# An antibody Fv against a MoaD/ThiS family protein

Our target was a MoaD/ThiS family protein from Myxococcia, possibly a single domain of a longer chain. Members of this family are small, ubiquitin-like sulfur carriers. The site took in a largely hydrophobic stretch of strands, the helices and loops around it, and the C-terminal tail.

The target sequence: MAVFVVPPALEAELGQDVVRSDAPDVASLLAEVRLRLSVERQALLERGALLVNGRSIHRLRGLDTPLAPEDQVWLVFPAAGG

The starting Fv: VH: QVQLQESGPGLVKPSETLSLTCTVSGGSISSDYGYWGWIRQPPGKGLEWIGSIYYEGSTYYNPSLKSRVTISVDTSKNQFSLKMNSMTAADTAVYYCARGGTLAAEGDYYGYPYAFDYWGQGTLVTVSS VL: QSALTQPPSVSGAPGQRVAISCTGSSATIGPYNGVHWYQQLPRTAPKLLIYGNNQRPSGVPDRFSGSQSGTSASLVITGLQPEDEADYFCQSNTDWGRTAVFGTGTKVTVL

Computed backbone of the complex, before any changes:
Amino acid sequence: MAVFVVPPALEAELGQDVVRSDAPDVASLLAEVRLRLSVERQALLERGALLVNGRSIHRLRGLDTPLAPEDQVWLVFPAAGG
Amino acid sequence: QVQLQESGPGLVKPSETLSLTCTVSGGSISSDYGYWGWIRQPPGKGLEWIGSIYYEGSTYYNPSLKSRVTISVDTSKNQFSLKMNSMTAADTAVYYCARGGTLAAEGDYYGYPYAFDYWGQGTLVTVSS
Amino acid sequence: QSALTQPPSVSGAPGQRVAISCTGSSATIGPYNGVHWYQQLPRTAPKLLIYGNNQRPSGVPDRFSGSQSGTSASLVITGLQPEDEADYFCQSNTDWGRTAVFGTGTKVTVL
């Protein structure tokens, strides 16, 4: 299963620190996570940057990036300034 | 640019509670997606992470300190604070506040979080009767 | 809590190369757990020197470089200068980024 590493801002609503999934790609994984979030928190899925195994999905296939077992998908938010 | 400054008492009696405040300027805790941390350093020794608070209020603590530590944020004052109960001589240290975040590389969001890119100057806290 | 292991001290003459190791475990250092490095000059706060294994913040000279392999990381200083005499700490994160772990620290002495 691939692993979505839950950002702290989503942990309370998801009830987990990671979400394990058989989703075949990043888009499918995000769709699964989105269904479990309030509308307010769903907006964070669009504002953050997505990494697969430490690489931005913009350097891969974007939302169509395929996921292998044990791939780690991170949603991160840049610090202000700099 | 973001700047951090620690404030609080330099002397605490054994068994009392330490209370420190970090004032953030040049940035806003409520609009910065980073996290805000406390790190300490006993004299002549290494760095120990105490805990961090995310902009939305979630907190994470060093497991060895968790039972006696509380970190909070006051967004109206752009401050975050440390309370540490039951102080002992072993808690004598310089206490730093710091901002952690994900730093960009080559214009992308890059790497694994959470480096501490801005630090306060530190404040010495001595635990003594 | 486990610390990352660093040598207590290393030394070199001006112009030489020194390397500082940072040894962890699969829980603290790995392909998905980046390593950050801090320089602490005497009586000052730590300063971020390297982040994400090998990235230099603006203003850090390129004689400082970092790398990660397996469960270990390394900081290399080439062209060692007297002002590089300081303590150096590595740092990673555990528990999916929620906790921070610092290395034991290394004193660099310039001979």
């Amino acid at each position: 299963m691939a692993v979505f590493v839950v950002p702290p801002a989503l942990e309370a609503e998801l009830g987990q620190d990671v979400v394990r999934s058989d989703a075949p790609d990043v888009a499918s994984l995000l769709a699964e996570v989105r269904l479990r979030l309030s509308v307010e928190r769903q907006a964070l899925l669009e504002r953050g940057a997505l990494l697969v195994n430490g690489r931005s999905i913009h350097r891969l296939r974007g939302l169509d990036t395929p996921l292998a077992p044990e791939d780690q998908v991170w949603l991160v938010f840049p610090a202000a300034g700099g | 640019q973001v700047q951090l400054q620690e404030s609080g008492p330099g002397l605490v009696k054994p068994s009392e509670t330490l209370s420190l405040t970090c004032t953030v300027s040049g940035g806003s805790i409520s609009s910065d997606y980073g996290y805000w941390g406390w790190i300490r350093q006993p004299p002549g020794k290494g760095l120990e992470w105490i805990g961090s608070i995310y902009y939305e209020g979630s907190t994470y603590y060093n497991p060895s300190l968790k039972s006696r530590v509380t970190i909070s944020v006051d967004t109206s004052k752009n401050q975050f604070s440390l309370k540490m109960n039951s102080m002992t001589a072993a808690d004598t240290a310089v206490y730093y506040c710091a901002r952690g975040g994900t730093l960009a590389a080559e214009g992308d969001y890059y790497g694994y979080p959470y480096a501490f890119d801005y630090w306060g100057q530190g404040t010495l806290v001595t635990v003594s009767s | 809590q486990s610390a990352l292991t660093q040598p207590p001290s290393v030394s070199g003459a001006p112009g030489q190369r020194v390397a500082i190791s940072c040894t962890g475990s699969s829980a603290t250092i790995g392909p998905y757990n980046g390593v950050h490095w801090y320089q602490q000059l005497p009586r000052t706060a730590p300063k971020l020197l390297i982040y994400g294994n090998n990235q230099r913040p603006s203003g850090v000279p390129d004689r400082f470089s970092g790398s990660q392999s397996g469960t270990s990381a390394s900081l290399v200083i080439t062209g060692l200068q007297p002002e590089d005499e300081a303590d150096y700490f590595c740092q990673s994160n555990t528990d999916w980024g929620r906790t921070a772990v610092f290395g034991t620290g290394t004193k660099v002495t310039v001979l």

All structures here were modeled, and the effects on binding are estimates that no experiment has tested.

I'll mark heavy-chain residues with H: and light-chain residues with L:, leaving target residues unprefixed. Numbering runs sequentially along each chain, without an antibody scheme. Each trial was compared with its parent, the best design up to that point.

## Around the rim of the site

Trial 1 combined Y to S at position H:110 with Y to T at position L:32, and the pair was predicted to weaken binding. In the parent, H:Y110 of CDR-H3 only grazed G54, while L:Y32 of CDR-L1 rested against N53 and Q72. The variant could not be placed reliably on the target, so it offered no new contacts to examine. Two aromatic rings had gone at once, and this trial alone could not say which mattered.

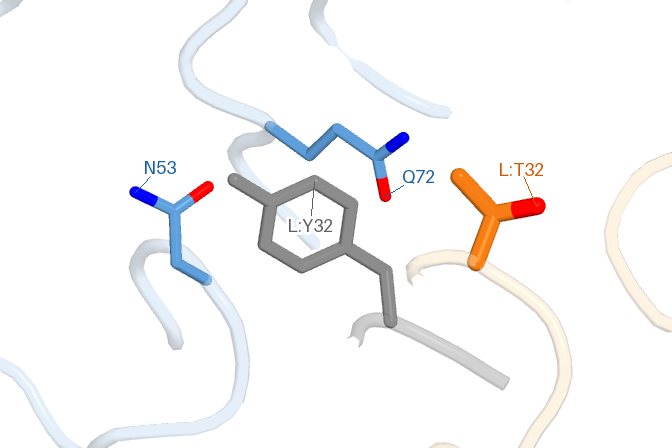
Y to T at position L:32, with the old side chain in gray, the new one in orange, and target residues N53 and Q72 in blue. The close-ups each come from a single predicted structure, whose polar contacts are dashed; only those that persist from model to model count as bonds in the text.

In trial 2, G to Q at position L:97 was expected to reduce affinity. This CDR-L3 glycine had lain just within reach of W74, and with glutamine the model found no convincing arrangement. Glycine fits tight spaces and allows unusual backbone angles, so the loop may have needed either property.

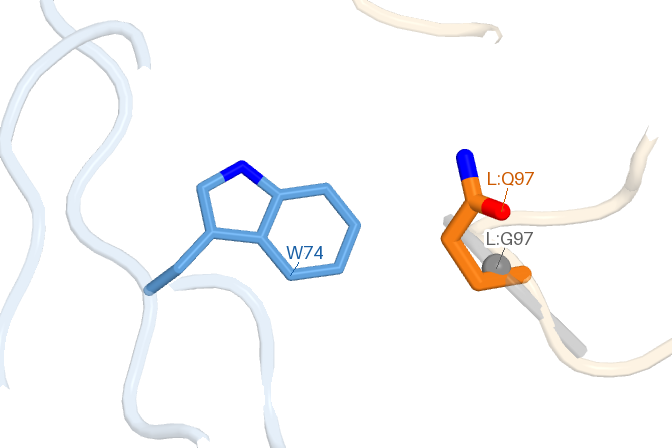
G to Q at position L:97, beside target W74.

Trial 3 paired S to D at position H:58 with R to Y at position L:98. Together they were predicted to weaken binding. H:S58 in CDR-H2 had merely brushed P8, but L:R98 in CDR-L3 had formed a salt bridge with E11, hydrogen-bonded to the V6 backbone and leaned against D17. The variant's placement was uncertain. Removing a positive charge and adding a negative one plausibly suited this acidic patch poorly, though the two effects could not be separated.

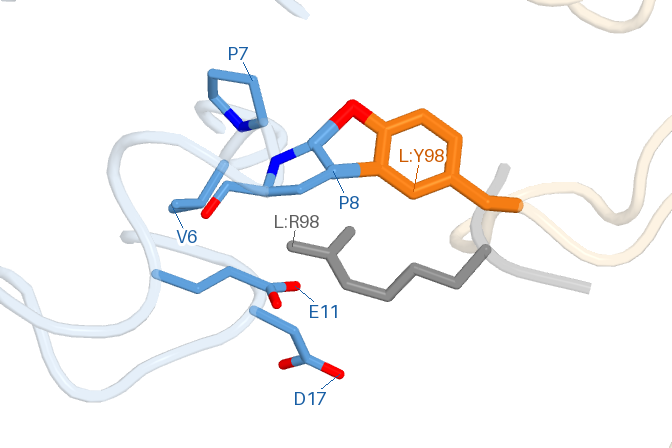
R to Y at position L:98, with target V6, P8, E11 and D17.

Trial 4 made Y to P at position H:55 and W to Q at position L:96, which was expected to reduce affinity. H:Y55 in CDR-H2 had only skimmed A9 and L44, whereas L:W96 in CDR-L3 had covered V5, V18 and Q72 on the strands. No dependable complex emerged. Glutamine would be a poor cover for valines, and proline could have distorted CDR-H2, so either might have been responsible.

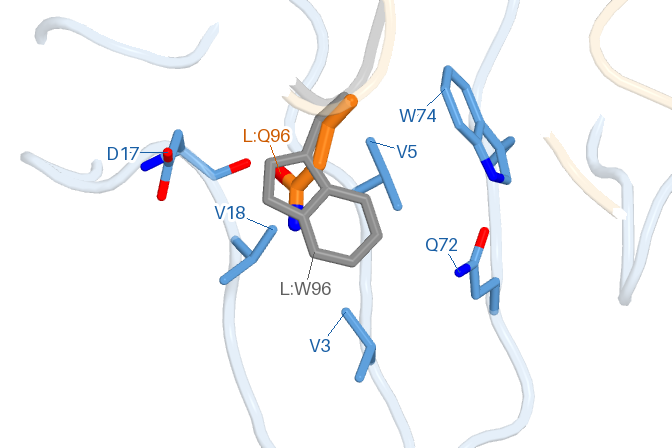
W to Q at position L:96, laid onto the parent's pose near target V5, V18 and Q72.

## The heavy-chain loops

With S to T at position H:58, trial 5 left predicted binding about the same. Threonine's extra methyl group turned a glancing touch on P8 into proper packing. Elsewhere, H:Y112 picked up W74, while H:D32 lost its hydrogen bond to the A80 backbone. These changes may have cancelled, and the mutation was not kept.

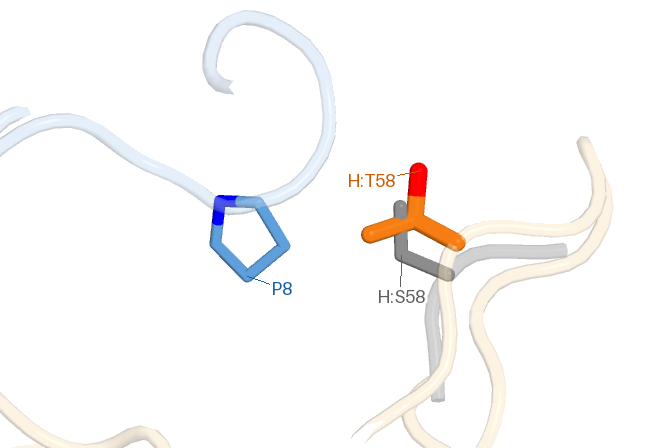
S to T at position H:58, next to target P8.

Weaker binding was predicted for trial 6, E to W at position H:56. The CDR-H2 glutamate had sat against A9, on a helix, and the tryptophan variant had no well-defined position on the target. A large rigid ring may not have fitted there, or the negative charge may have been useful near R41.

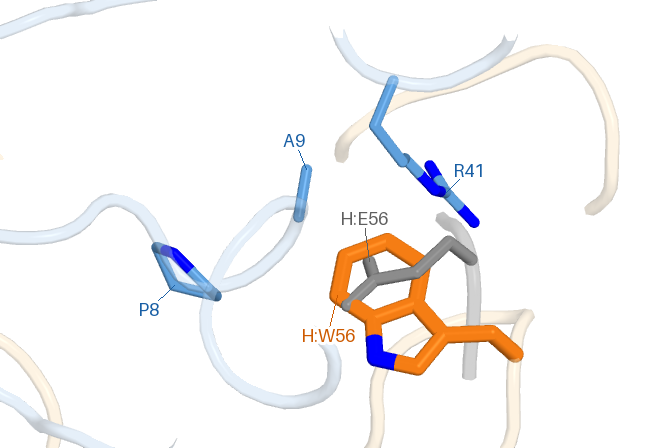
E to W at position H:56, near target P8, A9 and R41.

Trial 7, Y to P at position H:109, was expected to reduce affinity. The tyrosine had laid its ring against A49 and P78, and without it the model could not settle on a binding mode. Proline offers much less surface and also constrains the backbone, so it probably cost packing, the shape of CDR-H3, or both.

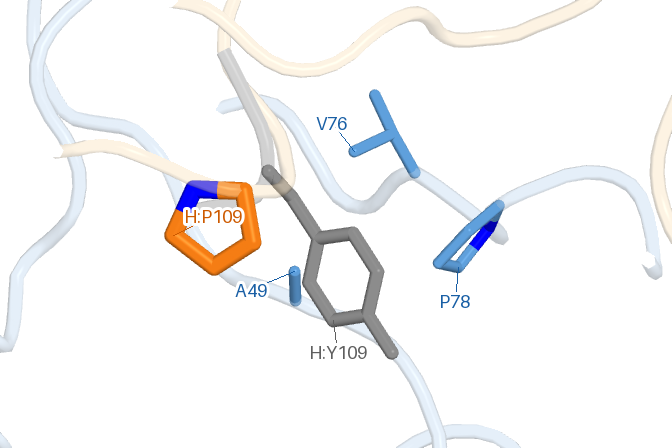
Y to P at position H:109, with target A49, V76 and P78.

## The light-chain loops

Trial 8 introduced R to V at position L:98, and binding was predicted to weaken. No trustworthy pose remained, and this time the arginine was the only residue changed. Valine is short and uncharged, unable to pair with E11 or to offer a side-chain hydrogen bond to V6. Those polar contacts apparently helped anchor the Fv.

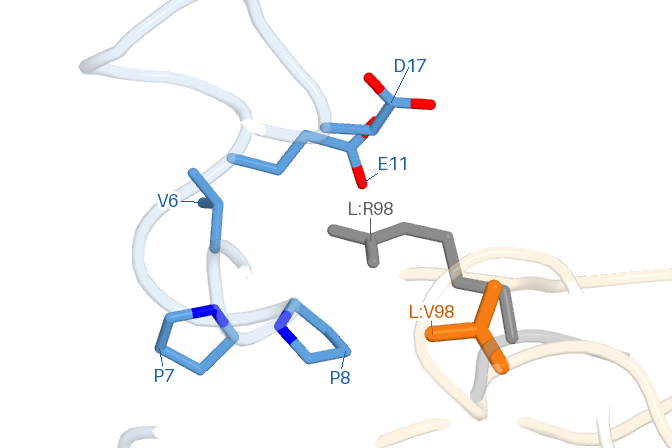
R to V at position L:98, laid onto the parent's pose near target V6, E11 and D17.

In trial 9, Y to T at position L:32, on its own, was expected to leave affinity essentially unchanged. Threonine gave up N53 but stayed against Q72 and hydrogen-bonded to it. Meanwhile H:Y110, H:Y112 and H:P113 gained packing with A49, W74 and V76 respectively, and H:D32 lost its bond to A80. The parent stayed, but now we can reread trial 1: its setback probably came from serine at H:110, alone or in combination with this threonine.

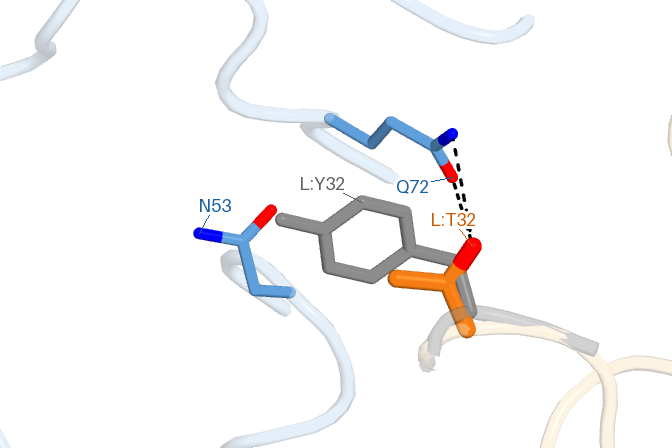
Y to T at position L:32, beside target N53 and Q72.

Trial 10 was W to M at position L:96, a mutation predicted to weaken binding. The tryptophan's contacts with V5, V18 and Q72 gave way to an uncertain complex. Methionine is hydrophobic but narrow and flexible, which suggested that hydrophobicity alone was not enough for this patch.

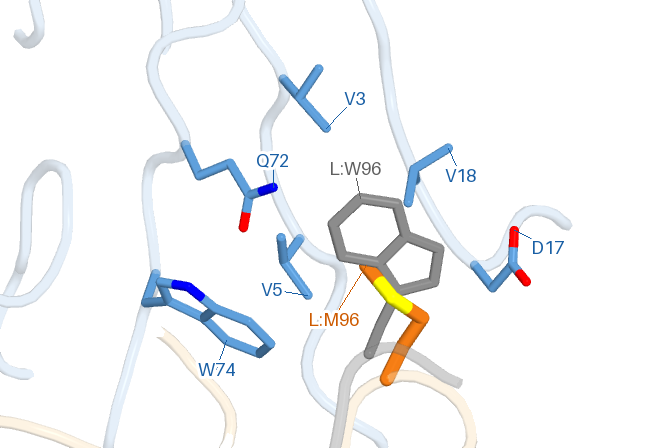
W to M at position L:96, with target V5, V18 and Q72.

Reduced affinity was expected from trial 11, W to F at position L:96. Again the Fv could not be positioned with any certainty. Phenylalanine kept a flat ring but lacked tryptophan's size and its polar NH group. The contacts did not reveal which difference counted.

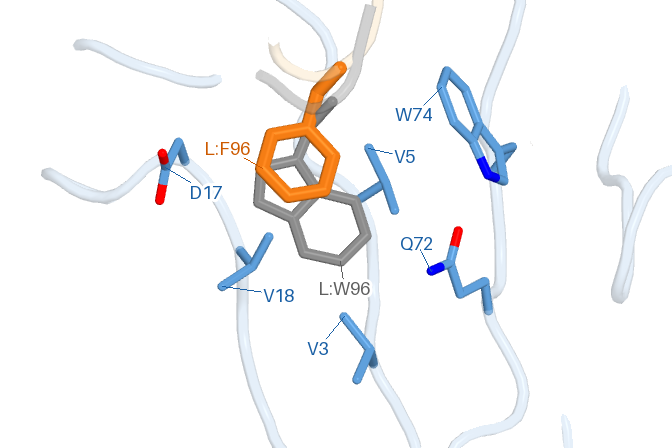
W to F at position L:96, facing target V5, V18 and Q72.

For trial 12, R to F at position L:98, the prediction was weaker binding, with no reliable docking arrangement. Phenylalanine had more bulk than valine, yet it could replace neither the salt bridge to E11 nor the hydrogen bond to V6. Tyrosine, valine and phenylalanine all removed the positive charge, which seemed the simplest common explanation.

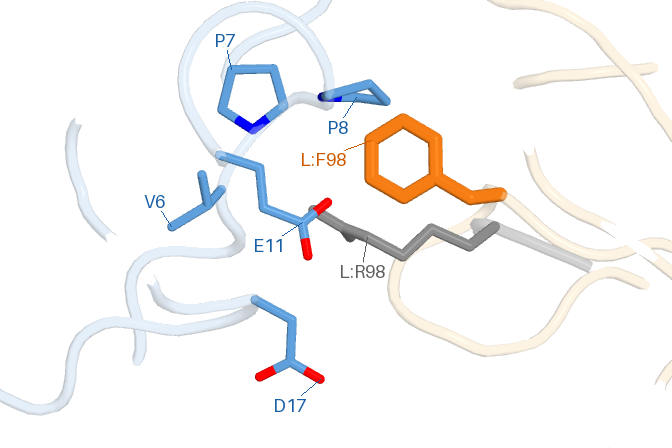
R to F at position L:98, laid onto the parent's pose near target V6, E11 and D17.

## From R47 across to Q72

Trial 13 brought together Y to F at position H:33 and D to G at position H:108, and was predicted to strengthen binding. In CDR-H1, H:Y33 had hydrogen-bonded to R47 and touched F77; phenylalanine dropped the hydrogen bond and lay against both residues. In CDR-H3, H:D108 had made a salt bridge with R59, whereas the glycine formed a backbone-to-backbone hydrogen bond with S56.

The neighbors responded too. The backbone of H:G107 bonded to R55, and H:Y112 gained packing against L51 and a hydrogen bond to the G54 backbone. Perhaps glycine let the loop settle closer, repaying the loss of the salt bridge, but neither mutation was tested alone. Both were carried into the new parent.

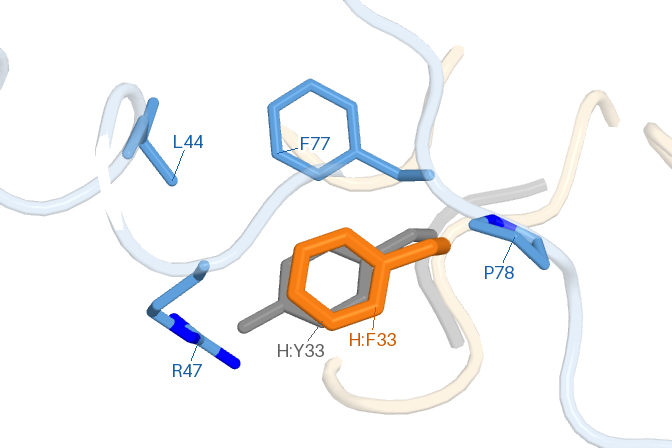
Y to F at position H:33, with target L44, R47 and F77.

Y to N at position L:32, in trial 14, was expected to enhance affinity. Where tyrosine had rested against N53 and Q72, asparagine both touched Q72 and hydrogen-bonded to it, although H:Y112 lost its bond to G54. A compact amide can donate and accept hydrogen bonds, which may have suited this polar edge. Remember, though, that threonine had also bonded to Q72, on the earlier parent, with no predicted gain, so that bond alone did not explain the result. The asparagine was carried forward.

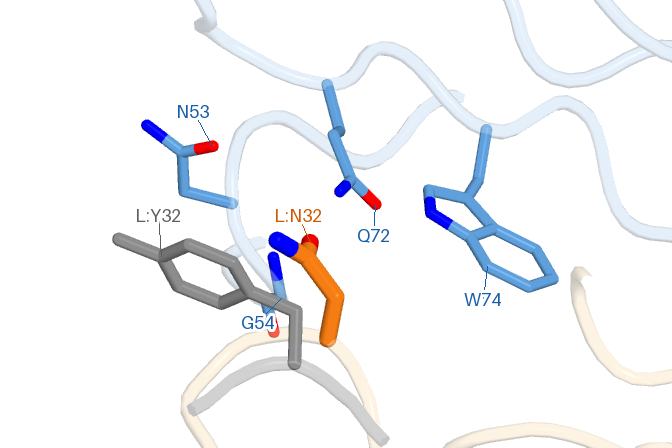
Y to N at position L:32, among target N53, G54, Q72 and W74.

## The strand face around V5 and W74

Trial 15 changed P to N at position L:31 and W to N at position L:96, and binding was predicted to weaken sharply. L:P31 in CDR-L1 had made no consistent target contact, while L:W96 in this parent lay over V5, D17 and V18. The variant had no credible placement. Losing the large ring fitted the earlier results at L:96, but removing the proline could also have loosened CDR-L1.

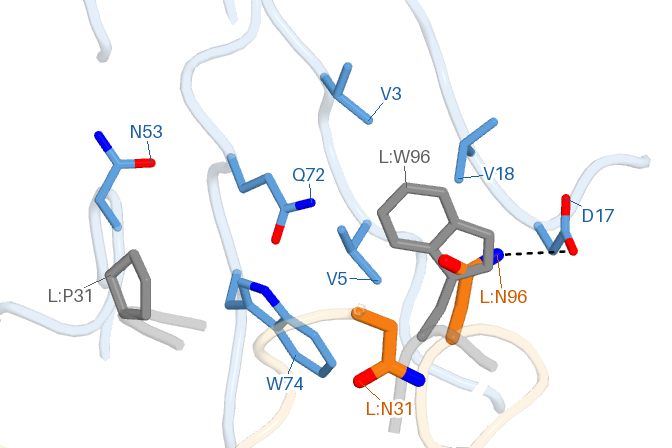
W to N at position L:96 and P to N at position L:31, with target V5, D17, V18 and Q72.

In trial 16, W to Y at position L:96 was predicted to strengthen binding. Tyrosine kept V5 and V18 and touched Q72 in place of D17. An unfavorable approach between the negative charges of L:D95 and D17 disappeared, and the framework residue H:Q1 came against G82. This variant became the parent.

Why tyrosine, when phenylalanine had fared poorly? Tyrosine and tryptophan both combine a ring with a polar group, which may suit a hydrophobic patch with polar borders. But no hydrogen bond from the hydroxyl was seen, and phenylalanine had been tried on a different parent, so that reading remained tentative.

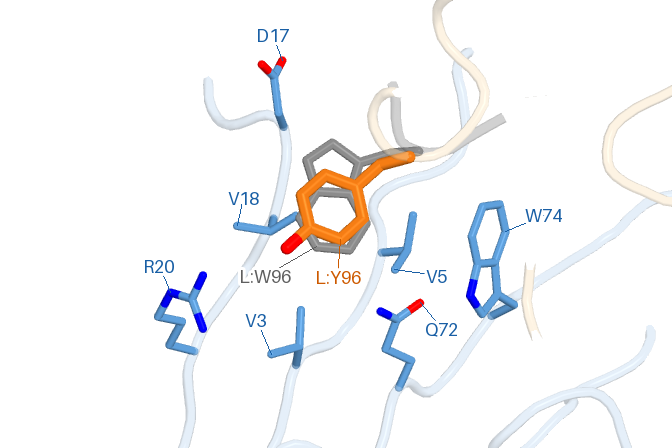
W to Y at position L:96, with target V5, D17, V18 and Q72.

Trial 17 joined Y to W at position H:112 with N to G at position L:32, and was expected to reduce affinity greatly. H:Y112 had fitted against L51, G54, W74 and V76; tryptophan kept G54 and W74 and reached N53, but lost the leucine and valine. In this parent, L:N32 had touched N53, Q72 and W74 and hydrogen-bonded to Q72, W74 and the G54 backbone. Glycine retained only faint contact with Q72 and W74. The repulsion between L:D95 and D17 also returned, and H:Q1 left G82. Both positions lost contacts, so neither mutation could take the blame alone.

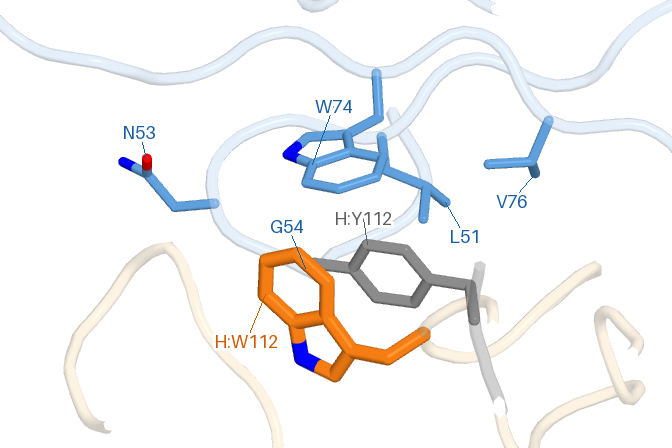
Y to W at position H:112, with target L51, N53, G54, W74 and V76.

## What this target wants from a binder

The best design overall came from trial 16. It carried H:F33, H:G108, L:N32 and L:Y96, had a confidently modeled interface, and was predicted to bind far more strongly than the starting Fv.

Its sequence: VH: QVQLQESGPGLVKPSETLSLTCTVSGGSISSDFGYWGWIRQPPGKGLEWIGSIYYEGSTYYNPSLKSRVTISVDTSKNQFSLKMNSMTAADTAVYYCARGGTLAAEGGYYGYPYAFDYWGQGTLVTVSS VL: QSALTQPPSVSGAPGQRVAISCTGSSATIGPNNGVHWYQQLPRTAPKLLIYGNNQRPSGVPDRFSGSQSGTSASLVITGLQPEDEADYFCQSNTDYGRTAVFGTGTKVTVL

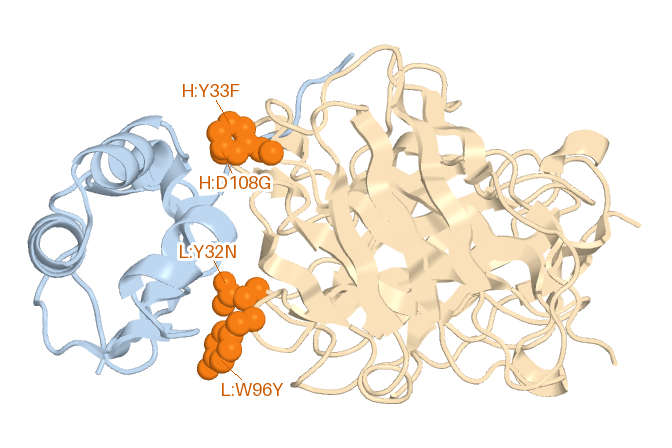
The whole final complex, with the target in pale blue, the binder in pale orange, and side chains that differ from the start as orange spheres.

So what did the predictions favor? On the strands, they favored aromatic cover of the right shape: L:Y96 over V5 and V18, H:Y112 over L51, W74 and V76, and H:Y110 against A49, L51 and P78. Around the edges they favored well-placed polar groups, with positively charged L:R98 meeting E11, D17 and the V6 backbone, and the small amide of L:N32 meeting Q72, W74 and G54.

Toward the helices, H:F33 lay against L44, R47 and F77, favored as a pair with a flexible glycine at H:108, and H:E56 formed a salt bridge with R41. H:Y35, H:Y54 and H:Y60 surrounded P8, while H:R99, H:T102 and H:Y118 held the tail's backbone. Those last two groups were never mutated, so their importance was inferred from contacts alone.

The predictions argued against uncharged residues at L:98, methionine or phenylalanine at L:96, glutamine in place of L:G97, tryptophan at H:56 and proline at H:109. More tentatively, because these came in pairs, they discouraged small polar residues at L:96 or H:110, and enlarging H:112 while stripping the side chain from L:32.